Mutating a minibinder against 3-dehydroquinate dehydratase

The target was 3-dehydroquinate dehydratase from Alphaproteobacteria.

Target sequence: MNDILVINGPNLNMFGKREPEIYGADTLADYEAKIDALCSELGKTCGFFQSNHEGELVTVIQNAVRAGTEDAARAIVINAAAYTHTSIAMRDALSLFLGPKIEVHVSNVMKREQFRHQSFISAVCDGIIVGLGVNSYLLAVRAANDLLDQS

Starting binder: MRITDITIEYTRIPAFDDDDDDDDGTVDVAIATFRYEGDDKEKKMVVPVDPDDEEYIEEYFTGVLNVN

All structures and binding effects here are computed predictions that experiments would have to confirm.

The first candidate changed V to L at position 47 and V to F at position 64, and predicted binding was far stronger. On the binder's helix, V64 had touched only the target's M110. F64 reached a pocket including the target's E103, H105 and V109, and made backbone hydrogen bonds with H117 and S119. L47, on the third strand, merely grazed the target's V130, so the ring seemed the likelier cause. This candidate became the parent.

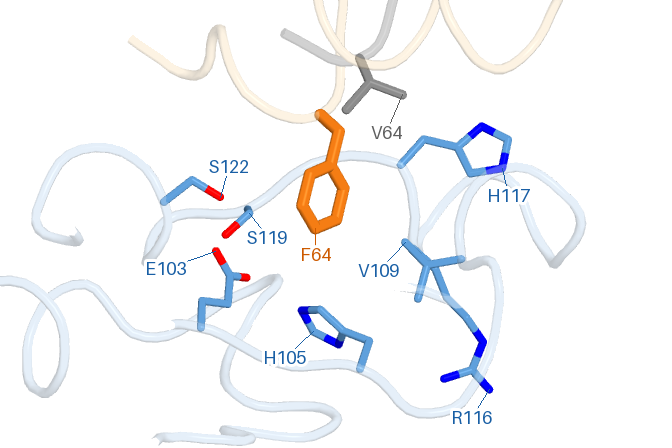
V to F at position 64 near target E103, H105, V109 and H117, with the old side chain gray, the new one orange and target residues blue. Dashes in these pictures mark polar contacts in a single prediction; a bond that most other predictions lack is treated as absent in the text.

Next came F to K at position 34 and Y to L at position 60, with much weaker predicted binding. The binder's F34 had rested on the target's I128, while its Y60 had hydrogen-bonded to N108 and the V109 backbone and covered M110 and V130. No reliable bound structure emerged, perhaps because both rings had shielded nonpolar surface.

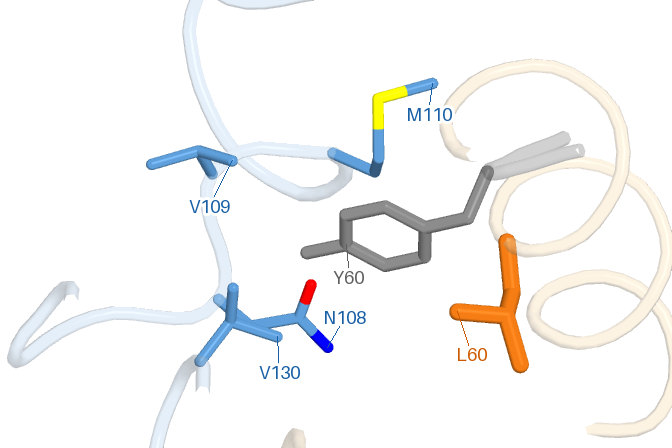
Y to L at position 60, overlaid on the parent's pose, near target N108, V109, M110 and V130.

Changing D to R at position 53 and Y to V at position 60 weakened predicted binding. The binder's loop residue D53 had formed a salt bridge with the target's K111, which a positive arginine could not replace. Its V60 kept only the contact with M110. Either loss could have mattered.

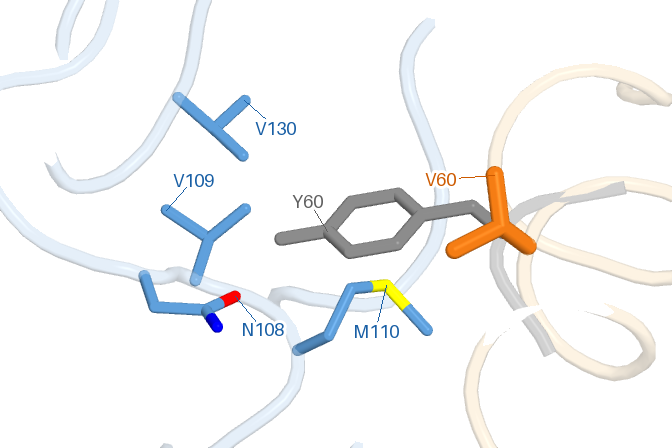
Y to V at position 60, near target N108, V109, M110 and V130.

With A to F at position 15 and E to R at position 42, predicted binding was essentially unchanged. In the binder's loops, F15 settled against the target's N135, which alanine had only brushed, and R42 lost a marginal contact with the target's D126. The parent was kept.

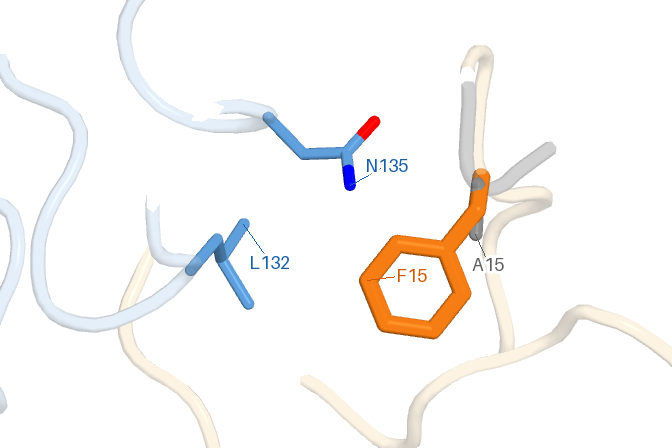
A to F at position 15, near target L132 and N135.

Predicted binding was weaker for K to R at position 44 with L to A at position 65. On the binder's third strand, R44 kept its backbone hydrogen bond to the target's I128 but lost that to D126. On its helix, A65 no longer reached I128 as leucine had, probably leaving that nonpolar side chain less covered.

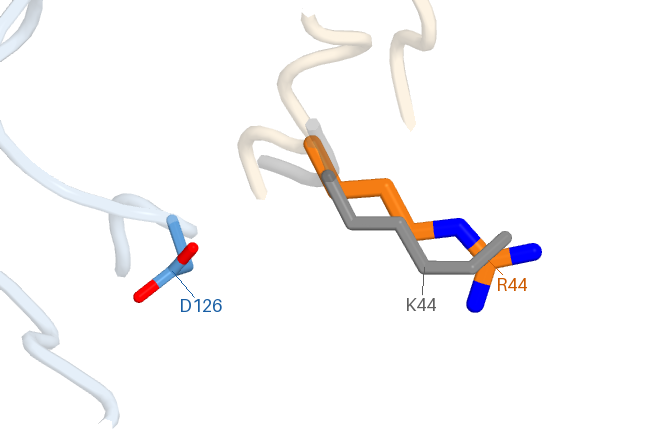
K to R at position 44, near target D126.

V to T at position 46 and F to I at position 64 made predicted binding far weaker, and no placement could be trusted. The binder's V46 had paired through its backbone with the target's I128 and V130, its side chain lying against I129. Threonine put a hydroxyl into that greasy spot, while isoleucine presumably could not fill the pocket as the ring had.

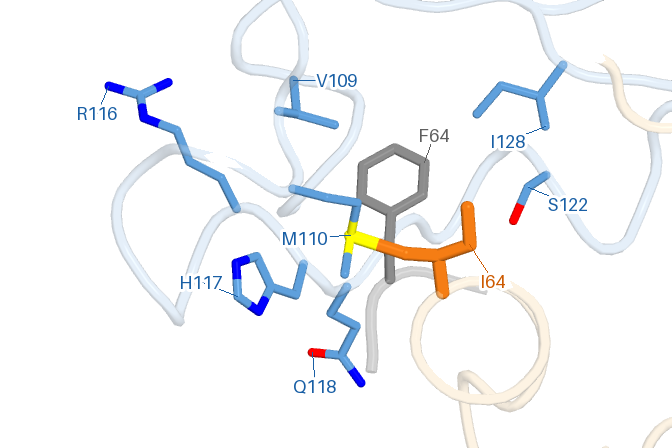
F to I at position 64, near target V109, M110, H117 and I128.

Another candidate carried E to Q at position 42 and F to W at position 64, and its predicted binding was weaker. The binder's Q42 had no lasting contact. Its W64 retained the backbone bonds, reached the target's T84 and H85 and hydrogen-bonded to S122, but no longer touched E103. The binder's Y56 also left the target's N108 and K111, so the larger ring may have displaced the helix.

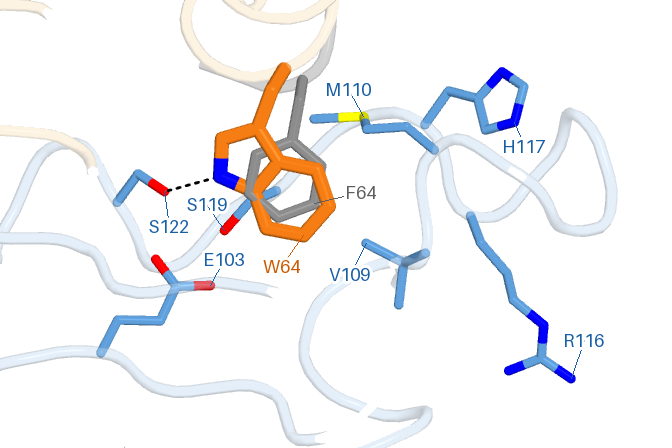
F to W at position 64, near target E103, V109, H117 and S122.

Weaker predicted binding followed D to W at position 53 and V to F at position 67. The binder's W53 exchanged the salt bridge to the target's K111 for contact with M110. Near the binder's end, F67 touched only F120, where valine had also met Q118 and S119. Added bulk apparently did not repay those losses.

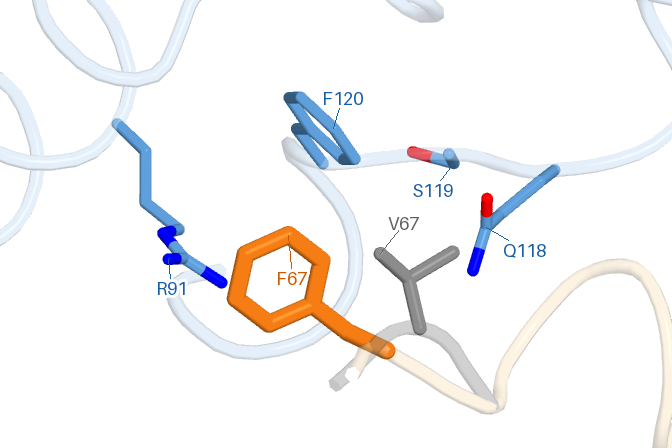
V to F at position 67, near target Q118, S119 and F120.

E to L at position 42 with F to L at position 64 weakened predicted binding. The binder's L42 skimmed the target's D126, much as glutamate had. Its L64 held no consistent contact, suggesting that being hydrophobic was not enough for this pocket and that shape mattered.

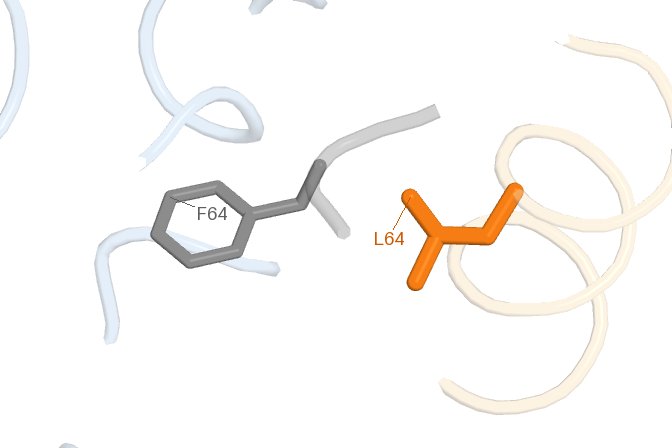
F to L at position 64, with the parent overlaid on the new pose and no target residue close enough to draw.

For Y to F at position 36 and D to L at position 53, predicted binding was much weaker. The binder's loop residue F36 still met the target's A123 and added S122, but L53 gave up the salt bridge to K111. The binder shifted, and its P48, Y56 and Y60 lost interactions with the target's N108. The lost charge was a plausible cause, though not an isolated one.

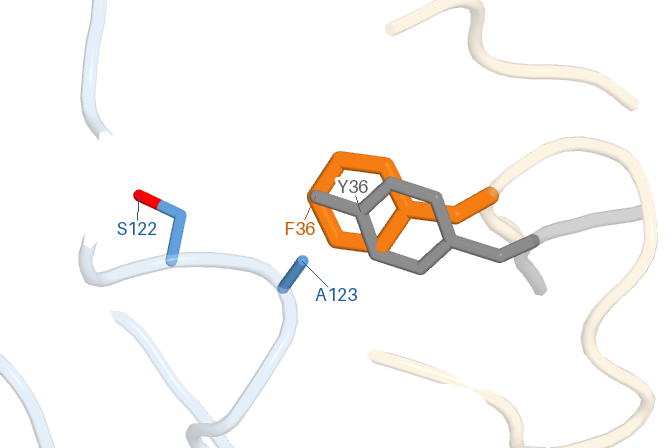
Y to F at position 36, near target S122 and A123.

P to N at position 48 and Y to F at position 56 gave weaker predicted binding. Unlike proline, asparagine has a backbone NH, and the binder's N48 gained backbone hydrogen bonds to the target's V130 and N108. On the binder's helix, however, F56 lost tyrosine's contacts with N108 and K111, and Y60 lost its hydrogen bonds, which may have outweighed the gain.

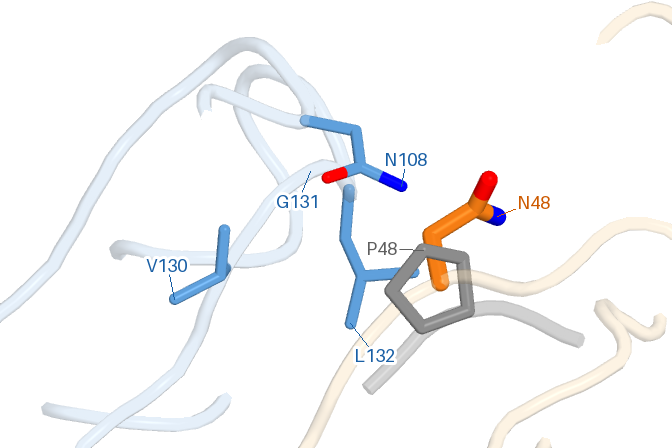
P to N at position 48, near target N108, V130, G131 and L132.

With V to L at position 27 and P to G at position 48, predicted binding was stronger. On the binder's second strand, L27 lay against the target's L132 and N135, where valine had scarcely reached L132. G48 traded proline's packing for a backbone bond to the target's V130, and the neighbouring L47 now pressed against N108, M110 and V130. Closer strand pairing and added packing may have outweighed the loss of the binder's Y56 contacts. This became the parent.

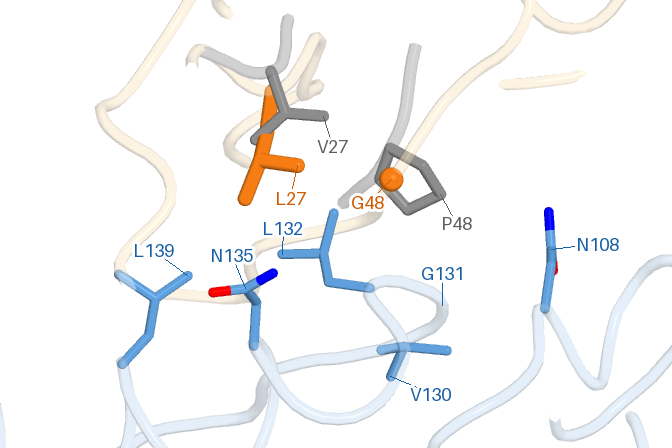
P to G at position 48 and V to L at position 27, near target N108, V130, L132 and N135.

Changing K to E at position 43 and N to Q at position 66 left predicted binding far weaker. The binder's K43 had hydrogen-bonded to the backbone of the target's A123 and C125. Glutamate could not donate those bonds and brought negative charge near the target's D126. The binder's Q66 also lost the backbone hydrogen bond that N66 had made to Q118.

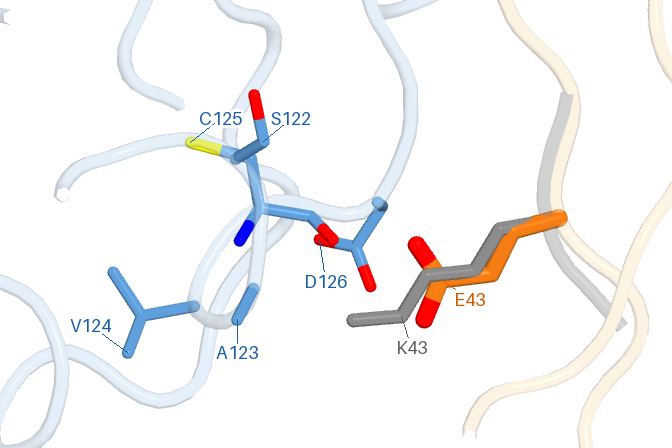
K to E at position 43, near target A123, C125 and D126.

Predicted binding was much weaker with Y to K at position 36 and M to D at position 45, and the model gave no dependable complex. The binder's Y36 had leaned on the target's A123, and its M45 on I128 and V130. Burying charges against such nonpolar residues would likely be costly.

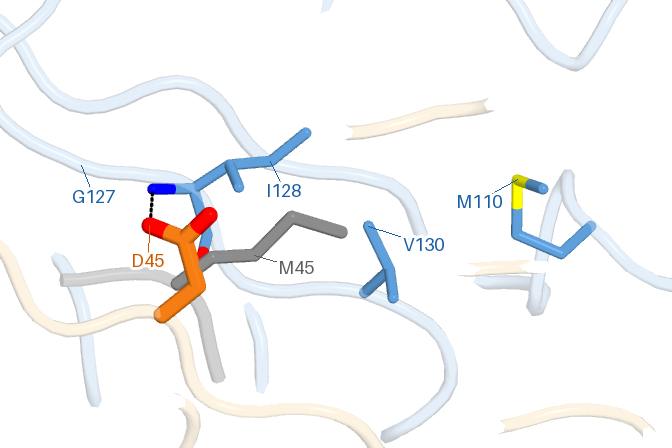
M to D at position 45, near target M110, I128 and V130.

V to N at position 46 and D to N at position 53 made predicted binding far weaker, with no credible pose. The binder's N46 replaced the nonpolar partner of the target's I129 with an amide, and its N53 lacked the charge to pair with K111. Both mutations echoed earlier setbacks, but their effects could not be separated.

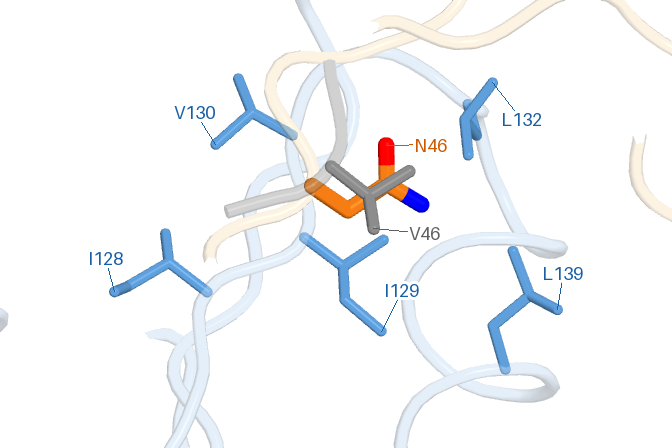
V to N at position 46, overlaid on the parent's pose, near target I128, I129 and V130.

F to L at position 16 and Y to W at position 60 strengthened predicted binding. In the binder's loop, L16 kept the backbone hydrogen bond to the target's N135 and contacts with L138, L139 and R142. Its W60 touched M110 and K111, just as tyrosine had in this parent, so the contacts did not explain the gain. Both mutations were kept.

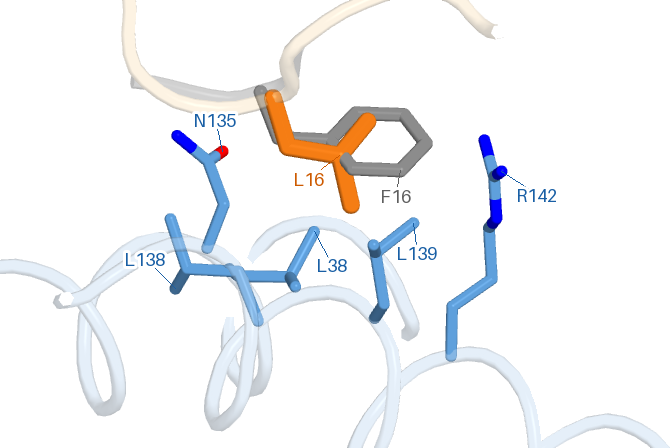
F to L at position 16, near target N135, L138, L139 and R142.

That candidate was the best overall, with far stronger predicted binding than the start and a confidently modelled interface. It carried the mutations to L16, L27, L47, G48, W60 and F64.

Final binder: MRITDITIEYTRIPALDDDDDDDDGTLDVAIATFRYEGDDKEKKMVLGVDPDDEEYIEEWFTGFLNVN

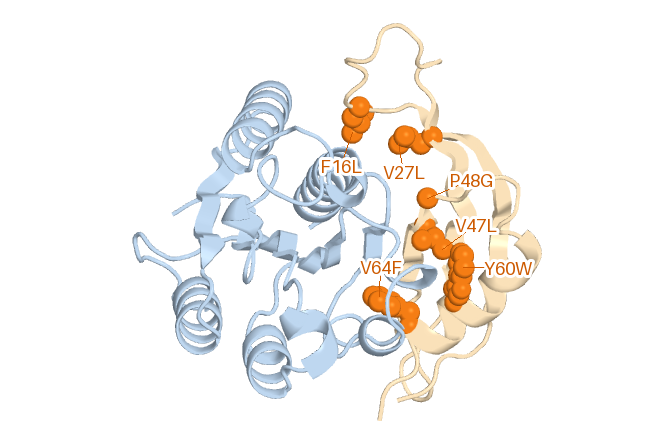
The final complex, with the target pale blue, the binder pale orange and side chains that differ from the start as orange spheres.

Since mutations came in pairs, the lessons for single positions were inferences. The predictions favored a binder strand, residues 44 to 48, paired along the target's I128 to V130, with nonpolar side chains at 45 to 47 and glycine at 48. On the binder's helix, they favored phenylalanine at 64 in the pocket by the target's V109 and H117, and a large aromatic at 60 over M110. Around this core, they favored binder leucines at 16 and 27 near the target's N135, lysine at 43 for the backbone of A123 and C125, and aspartate at 53 facing K111. The changes to avoid, by these predictions, were polar side chains at binder positions 45 and 46, aliphatic ones at 60, smaller or larger ones at 64, and loss of the native charge at 43 or 53.